# Fitting an antibody to a Pirellulaceae ferredoxin subunit

A surface that mixes acids, bases and nonpolar side chains poses a difficult problem, because a binder must cover the greasy groups without stranding the charged ones. This site, on the ferredoxin subunit of a naphthalene 1,2-dioxygenase system from Pirellulaceae, is such a surface, and much of it lies in loops. All structures and binding effects described here are computed predictions, and none is measured.

Target sequence: MPNWIDVAAEADCQLGQALEVVAAKRMVAVYHTEEGYFATDGMCAHQGGPVGQGELCGNIVTCPWHGWQYDVTSGKHLLSSIHLDCYPVKVEDGRIWVDIPSDDEG

Starting antibody Fv: VH: EVQLVQSGAEVKKPGESLRISCKGSGYTFTDYDIEWVRQMPGKGLEWMGDIFPGDSDTNYSPSFQGHVTISADKSISTAYLQWSSLKASDTAMYYCARHEGPGRYGFAYWGQGTLVTVSS VL: DIVMTQTPLSLPVTPGEPASISCKSSQSLVYSKSGISFLTWYLQKPGQSPQLLIYWASFRASGVPDRFSGSGSGTDFTLKISRVEAEDVGVYYCQNLFQLPLTFGQGTKLEIK

Co-folded model of the target and the binder:
């Protein structure tokens, strides 16, 4: 069930930064907040904007295309019931790993 | 499973109005764009426009701007394509489609198509 | 508007032989820092709705046989079928997913000769 994928160097995602990566045939965004590392789908629900290129302020990322804001800890859009999928993150030996299930069952 | 089910074939005359539908099921309807594609008889695929049902944001291909209206009723998980005054050149197959994932992952799910025939 | 140009428009093949279809865009389809090209391939079999084959130039969609592969980046893209089978007949379309309008190529009709 777990599918840990090495997606980036720890140095590539400094505190307060979002990072766009491709893993398991998906665009994924990785975030470094004061609460730790988080990961979500990397495309905004609104027209597919590149959320991982967005500005991160605290736990809130802002998609650069239309300004949609998501809480990165839950994937929740701040003004609606829309959610991005979230993925577990770990950092080991200077590398960032994301758990993206290999089976797409829904 | 994700499904898009379209309304049945239509035979109309020039000048008549028409609304065709695309009902999504098996997923959260408001989380994904619905794309509309025209295929004229014997011709290729043409992107017409889309709607994001979560906030009703709509985009049109310049070729279709002002000729059709795209809308959605999220309470019944249904998107619509509508003409106020049909022309014979509107004779075509019309598909709705949805991307594989949230964003631009390619149109992985397609409706069965709605054939619209407009003749005098 | 991004113009998508496919060649050839008609492609007769012998079963078991390879096939190759070119798609060229009038602008680069790369937006992401990851180098992803937002180019998609579809197959429309006779009498059916289109089906997704390849997204982001080279990623096979779920359930698509590995005899289908996509390559290319930026403006030049290729779909290859390593060994054509009878069920591969139909019209192949490339599509720009980089920016609106999400334009299609003209289509390439693959036939068994």
């Amino acid at each position: 069930m777990p599918n840990w994928i090495d997606v980036a160097a720890e140095a590539d995602c400094q505190l307060g930064q979002a990072l766009e990566v491709v893993a398991a045939k998906r665009m994924v965004a990785v975030y470094h907040t004061e609460e730790g590392y988080f990961a979500t789908d990397g495309m905004c629900a609104h027209q597919g904007g590149p959320v991982g290129q967005g500005e991160l302020c605290g736990n809130i990322v802002t998609c650069p295309w239309h300004g949609w804001q998501y809480d990165v800890t839950s994937g929740k859009h701040l003004l609606s019931s829309i959610h991005l999928d979230c993925y577990p993150v770990k950092v080991e030996d200077g590398r960032i790993w994301v758990d993206i299930p290999s089976d797409d069952e829904g | 499973e994700v499904q898009l089910v379209q309304s049945g074939a239509e035979v109309k005359k020039p000048g008549e109005s028409l609304r065709i539908s695309c009902k999504g099921s098996g997923y959260t309807f408001t989380d994904y764009d619905i794309e509309w594609v025209r295929q004229m008889p014997g011709k290729g695929l043409e992107w017409m426009g889309d709607i994001f049902p979560g906030d009703s944001d709509t985009n049109y291909s310049p070729s279709f701007q002002g000729h059709v209206t795209i809308s959605a009723d999220k309470s019944i998980s249904t998107a619509y394509l509508q003409w106020s005054s049909l022309k014979a050149s509107d004779t075509a197959m019309y598909y709705c489609a949805r991307h594989e994932g949230p964003g631009r992952y390619g149109f992985a799910y397609w409706g069965q198509g709605t054939l619209v025939t407009v003749s005098s | 508007d991004i113009v998508m140009t496919q060649t050839p428009l008609s492609l007769p093949v012998t079963p078991g032989e390879p096939a190759s279809i070119s798609c060229k865009s009038s602008q680069s389809l790369v937006y992401s820092k990851s180098g992803i090209s937002f180019l998609t391939w579809y197959l429309q079999k006779p009498g059916q709705s289109p089906q997704l084959l390849i997204y982001w130039a080279s990623f096979r969609a779920s359930g698509v046989p590995d005899r289908f592969s996509g390559s290319g980046s930026g403006t030049d893209f290729t779909l290859k079928i390593s060994r054509v089978e009878a069920e591969d007949v139909g019209v192949y379309y490339c599509q720009n997913l980089f920016q609106l309008p999400l334009t299609f190529g003209q289509g390439t009709k693959l036939e068994i000769k």

Numbering is sequential along each chain. Initially, the heavy chain meets target His46, Gln47 and Trp68, the light chain covers target Glu20, Val22 and Lys25, and both reach target Arg26, Met27 and Met43.

## 1. Heavy 103 and light 32

The variant with heavy Gly103→Asp and light Ser32→Asn is a far poorer predicted binder. It yields no reliable bound structure. Heavy Gly103, in CDR-H3, lies just beside target Met43, Cys44 and Gly48, where a charged side chain may not fit. Light Ser32 hydrogen-bonds to target Glu20, so either swap could be responsible.

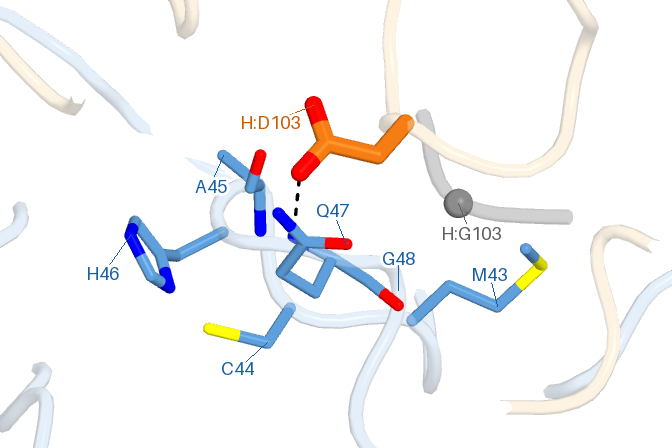
Heavy Gly103→Asp beside target Met43 to Gly48, with the old side chain gray, the new one orange and target residues blue. Each close-up shows one of several predicted models, with close polar atoms joined by dashes; the description keeps to bonds found in a majority of the models.

## 2. Heavy 54 and light 60

With heavy Gly54→Tyr and light Arg60→Ile, predicted affinity rises. In CDR-H2, glycine only grazes target Ile82, whereas the tyrosine ring rests against target Ser80 and Ile82, plausibly covering exposed nonpolar surface. Light 60 bonds to target Lys25 through its backbone with either side chain. Both swaps are carried forward.

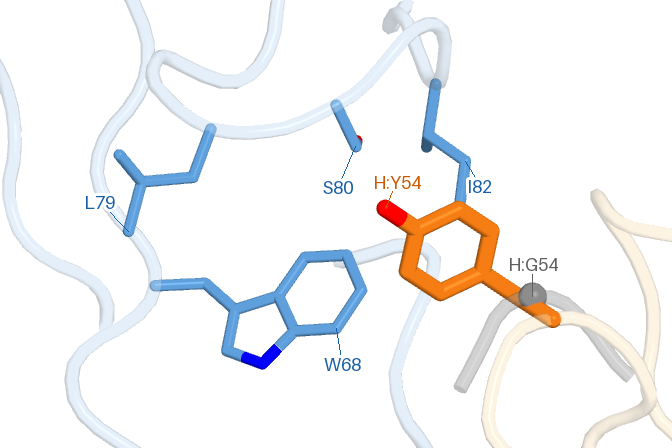
Heavy Gly54→Tyr near target Trp68, Leu79, Ser80 and Ile82.

## 3. Heavy 52 and 105, light 31 and 60

Heavy Phe52→Tyr/Tyr105→Phe with light Tyr31→Phe/Ile60→Val is predicted to impair binding severely. No dependable pose emerges, although each swap is conservative. Heavy Tyr105 and light Tyr31 give up hydroxyls that probably make their bonds to the backbone of target Met27 and Gly48, respectively. Heavy 52 gains a hydroxyl among target Ala45, His46, Trp68 and Ile82, where it may lack room.

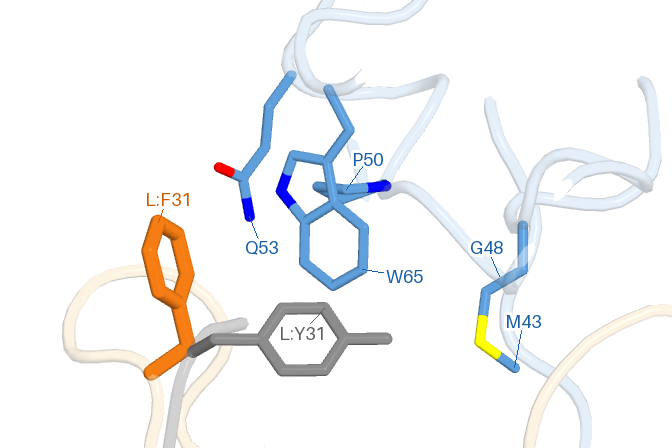
Light Tyr31→Phe, laid onto the earlier design's pose, near target Met43, Gly48, Pro50, Gln53 and Trp65.

## 4. Heavy 33 and 101

The predicted effect of heavy Asp33→Glu/Gly101→Arg is positive. The longer acid, in CDR-H1, retains a hydrogen bond to target Gln47, adds one to its backbone and lies against it. Arginine replaces a glycine with no lasting contact and forms salt bridges to target Asp41 and Asp85. These acids presumably offset the like charge of target Arg26, which it also touches. The pair joins the best design so far.

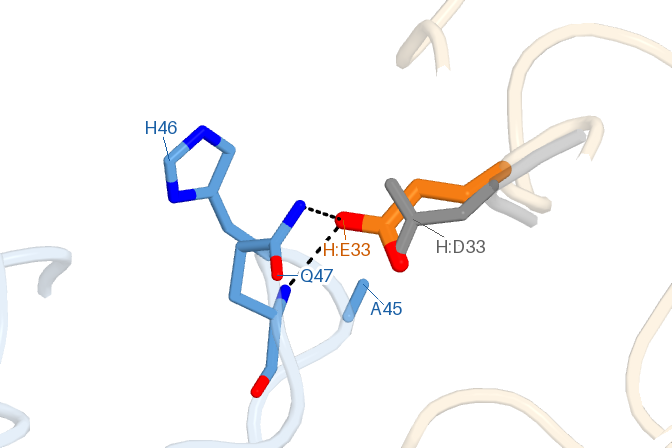
Heavy Asp33→Glu beside target Ala45, His46 and Gln47.

## 5. Light 33, 55 and 59

Predicted affinity falls steeply with light Lys33→His/Tyr55→Asp/Phe59→Gln. The complex cannot be placed with confidence, so only the old contacts offer clues. Light Lys33 touches target Gln53, framework Tyr55 bonds to the backbone of target Lys25, and light Phe59 covers target Val22 and Lys25. Replacing two rings with smaller polar groups may leave this patch poorly covered.

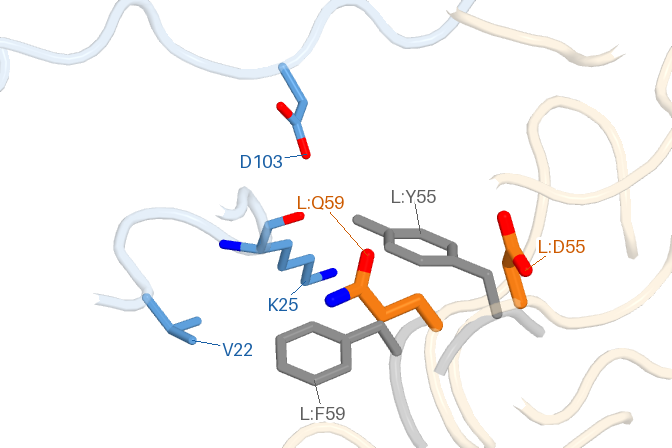
Light Tyr55→Asp/Phe59→Gln near target Val22, Lys25 and Asp103.

## 6. Heavy 100 and 104, light 61 and 100

Heavy Glu100→Phe/Arg104→Lys with light Ala61→Phe/Leu100→Gln makes a better predicted binder. The interface now takes in the target's acidic tail: both new rings lie against target Asp104, and the heavy one also meets target Glu105. Light Tyr55 and heavy Tyr109 gain hydrogen bonds to these two acids, respectively. Removing the glutamate may also relieve repulsion.

Heavy Lys104 trades the arginine's bonds to target Gln47 for contact with target Met43 and Trp65, while light 100 remains peripheral. All four swaps are kept, with their separate contributions unknown.

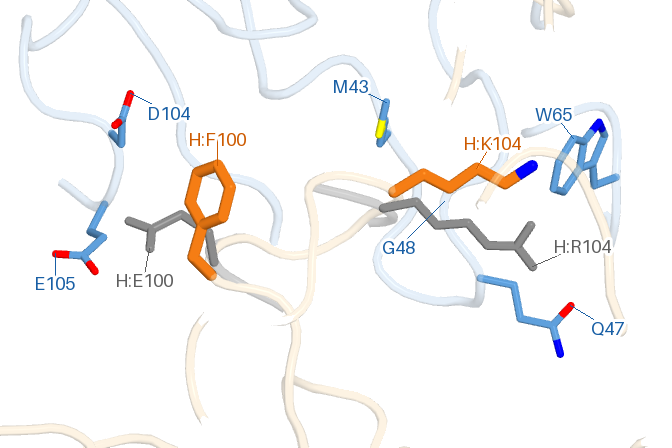
Heavy Glu100→Phe/Arg104→Lys with target Met43, Gln47, Gly48, Trp65, Asp104 and Glu105.

## 7. Heavy 59 and 109, light 61

Heavy Asn59→Ile/Tyr109→Gly with light Phe61→Tyr leaves predicted affinity essentially unchanged. Heavy 59 stays at the fringe of target Gln47, and either ring at light 61 contacts target Asp104. Heavy 109 loses its bond to target Glu105, and heavy Phe100 its contact there, suggesting that these interactions contribute little. The swaps are not retained.

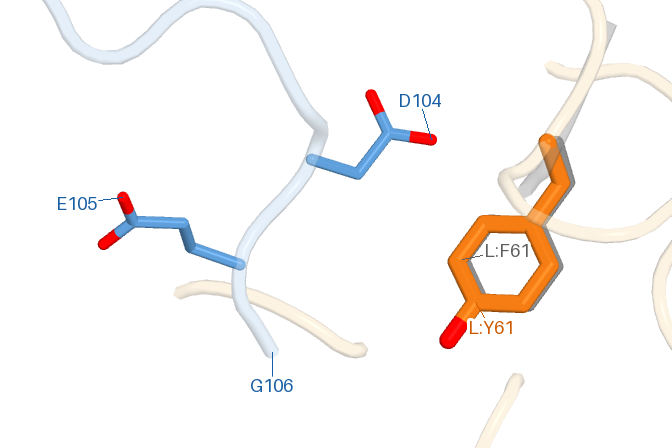
Light Phe61→Tyr beside target Asp104, Glu105 and Gly106.

## 8. Heavy 52 and light 56

Heavy Phe52→Glu with light Trp56→Ile is predicted to diminish binding. Glutamate hydrogen-bonds to target His46 but abandons the ring's contacts with target Ala45, Trp68 and Ile82. In CDR-L2, isoleucine scarcely reaches target Met43, whereas tryptophan spans target Arg26, Met27 and Met43. The new bond seems a poor exchange for two broad aromatic surfaces.

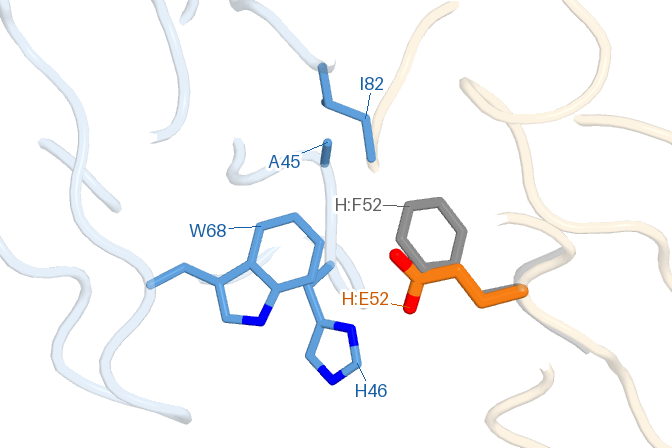
Heavy Phe52→Glu among target Ala45, His46, Trp68 and Ile82.

## 9. Light 30, 34 and 36

Light Val30→Leu/Ser34→Val/Ile36→Val is predicted to improve binding. Within CDR-L1, the new Val34 settles against target Glu20, Val22 and Met27, which serine only skims, and its methyl groups plausibly suit this partly nonpolar strand surface. Light Val36 retreats from target Val22, and light 30 makes no persistent contact either way. Light Tyr31 leaves target Pro50 and Trp65 and bonds to target Glu20. This variant becomes the best design so far.

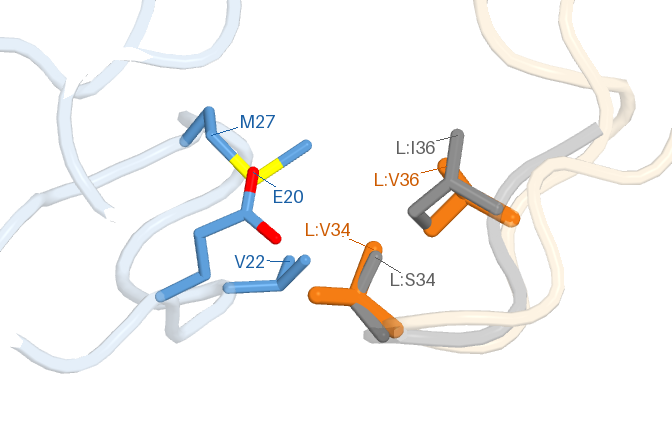
Light Ser34→Val/Ile36→Val beside target Glu20, Val22 and Met27.

## 10. Heavy 103 and 105, light 55

For heavy Gly103→Met/Tyr105→Phe with light Tyr55→Leu, the predicted effect is strongly negative. No trustworthy arrangement of the complex is found. Methionine may crowd target Met43, Cys44 and Gly48, as aspartate may in variant 1. The other swaps remove hydroxyls from tyrosines that bond to the target: heavy 105 to the Met27 backbone, and light 55 to the Lys25 backbone and Asp104.

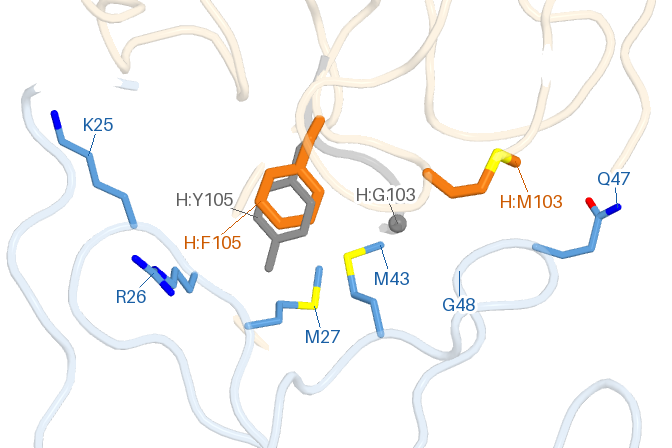
Heavy Gly103→Met/Tyr105→Phe near target Lys25, Arg26, Met27, Met43, Gln47 and Gly48.

## 11. Light 33 and 60

The predicted effect of light Lys33→Ser/Ile60→Arg is neutral. Serine adds a hydrogen bond to target Glu20, while several contacts with the target's tail lapse. The restored arginine keeps the backbone bond to target Lys25, which hints, without proof, that heavy Tyr54 matters more than light Ile60 in variant 2. The best design so far stands.

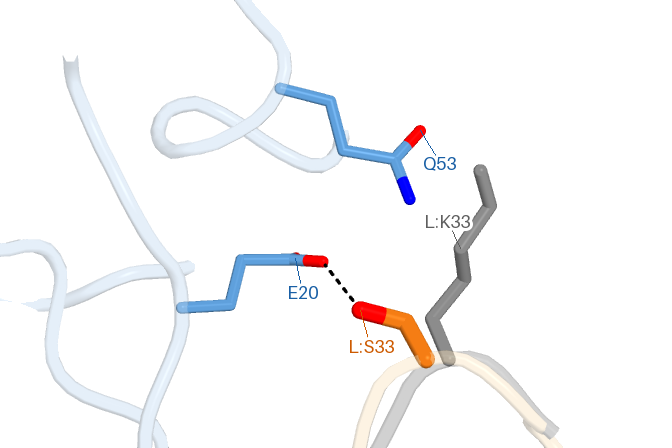
Light Lys33→Ser near target Glu20 and Gln53.

## 12. Heavy 101 and light 55

Heavy Arg101→Glu with light Tyr55→Asn gives a much poorer predicted binder. Glutamate pairs with target Arg26 but faces the like charge of target Asp85, and it forfeits two salt bridges and the bonds to target Tyr87 and Gly106. The surroundings thus appear to favor a cation despite target Arg26. However, light Asn55 also loses hold of target Lys25 and Asp104, so the charge reversal is not isolated.

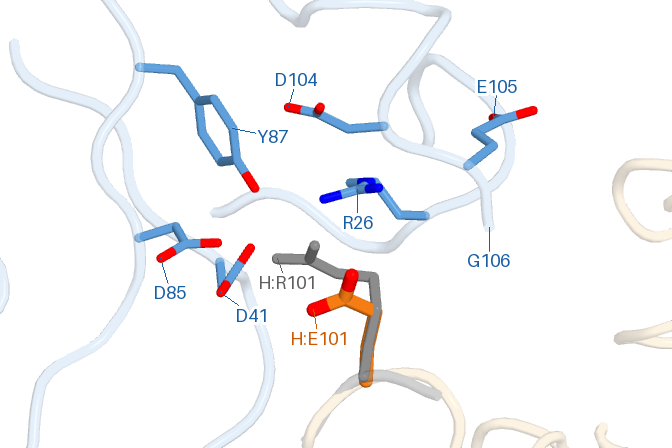
Heavy Arg101→Glu among target Arg26, Asp41, Asp85, Tyr87 and Asp104 to Gly106.

## 13. Light 59 and 62

With light Phe59→Tyr/Ser62→Glu, predicted affinity falls. Tyrosine keeps target Lys25 but loses target Val22. Light Ser62 holds target Asp104 through side-chain and backbone hydrogen bonds, whereas glutamate merely brushes target Asp103. Heavy Phe100 also loses the target's tail, consistent with the new acid repelling this acidic segment.

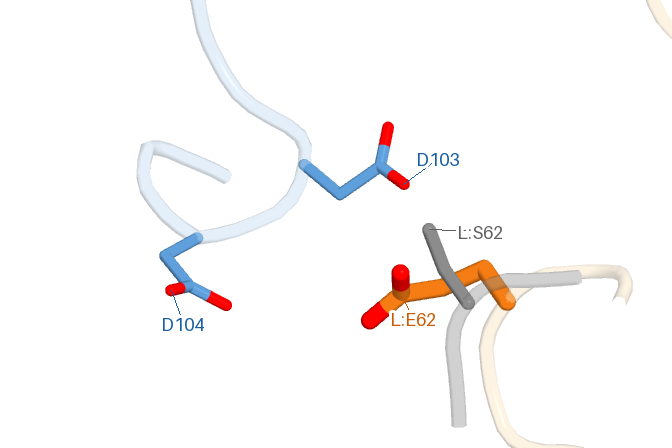
Light Ser62→Glu beside target Asp103 and Asp104.

## 14. Heavy 55, 101, 102 and 104

Heavy Asp55→Leu/Arg101→Gln/Pro102→Leu/Lys104→Val is predicted to impair binding. Leu55 exchanges a hydrogen bond to target His46 for nonpolar contact with target His46 and Trp68, and Leu102 meets target Ala45. Neutral Gln101, however, makes no salt bridges, and the short Val104 keeps target Met43 but misses target Trp65. The added nonpolar contact apparently cannot repay these losses.

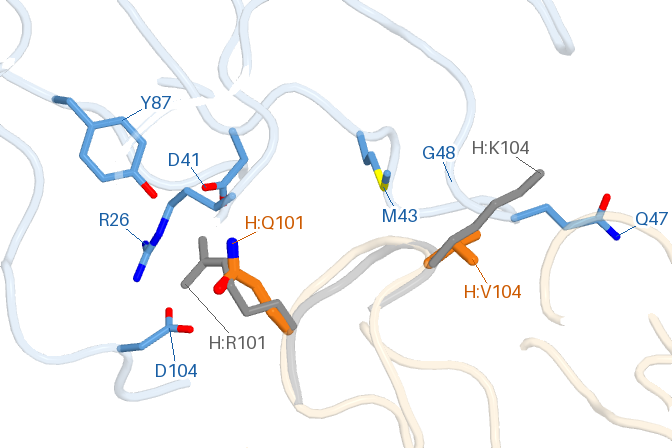
Heavy Arg101→Gln/Lys104→Val near target Arg26, Asp41, Met43, Gln47, Gly48, Tyr87 and Asp104.

## 15. Heavy 31 and 105, light 55

Heavy Asp31→Phe/Tyr105→Glu with light Tyr55→His is predicted to diminish binding greatly. Phenylalanine gains contact with target Ser81, Ile82 and His83. Yet heavy Glu105 retains only target Met43, losing target Arg26 and the Met27 backbone bond, and light His55 hardly reaches target Lys25. A new patch at the edge seems unable to replace the two tyrosines.

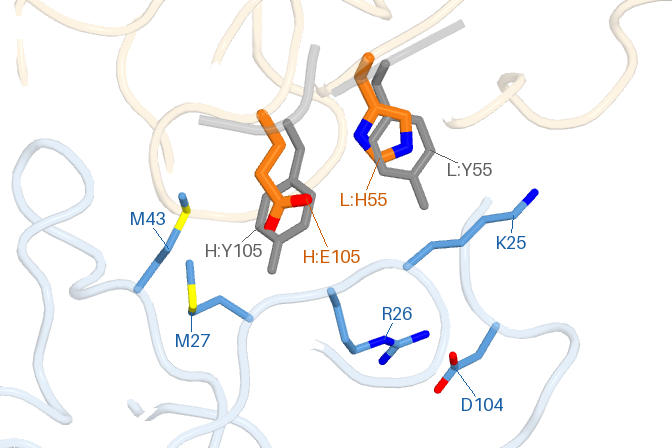
Heavy Tyr105→Glu and light Tyr55→His near target Lys25, Arg26, Met27, Met43 and Asp104.

## What the predictions favor

The best design overall is variant 9, which accumulates the swaps of variants 2, 4, 6 and 9. It is a far better predicted binder than the starting antibody, and its interface is modelled with confidence.

Final sequence: VH: EVQLVQSGAEVKKPGESLRISCKGSGYTFTDYEIEWVRQMPGKGLEWMGDIFPYDSDTNYSPSFQGHVTISADKSISTAYLQWSSLKASDTAMYYCARHFRPGKYGFAYWGQGTLVTVSS VL: DIVMTQTPLSLPVTPGEPASISCKSSQSLLYSKVGVSFLTWYLQKPGQSPQLLIYWASFIFSGVPDRFSGSGSGTDFTLKISRVEAEDVGVYYCQNLFQQPLTFGQGTKLEIK

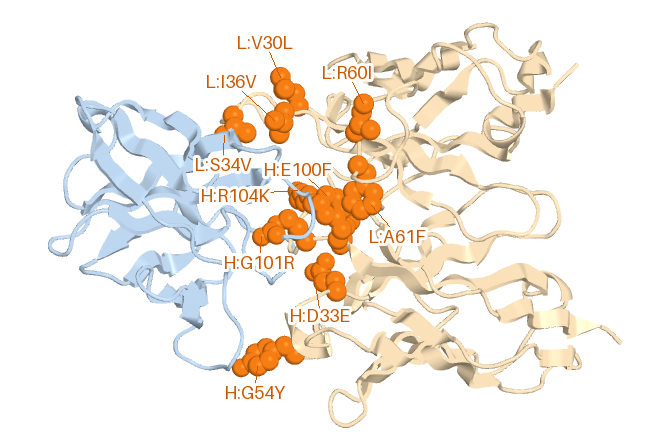
The final complex, with the target pale blue, the binder pale orange and side chains that differ from the start as orange spheres.

The predictions favor aromatic cover of the target's nonpolar patches: heavy Phe52 and Tyr54 over target Trp68 and Ile82, and light Trp56 and Phe59, with the small Val34, across target Val22, Met27 and Met43. They favor tyrosine at heavy 105 and light 55, where ring contact combines with bonds to the target backbone. Every variant replacing either has far lower predicted affinity, although none does so alone.

Among polar contacts, they favor heavy Arg101 between target Asp41 and Asp85, and acids at heavy 33, 55 and 57 around target His46 and Gln47. At the target's acidic tail, the preferred partners are uncharged: rings at heavy 100 and light 61, and serine at light 62. With the caveat that these swaps are tested only in combination, the changes to avoid are a side chain at heavy Gly103, an acid at heavy 101 or light 62, and smaller replacements for the central aromatic residues.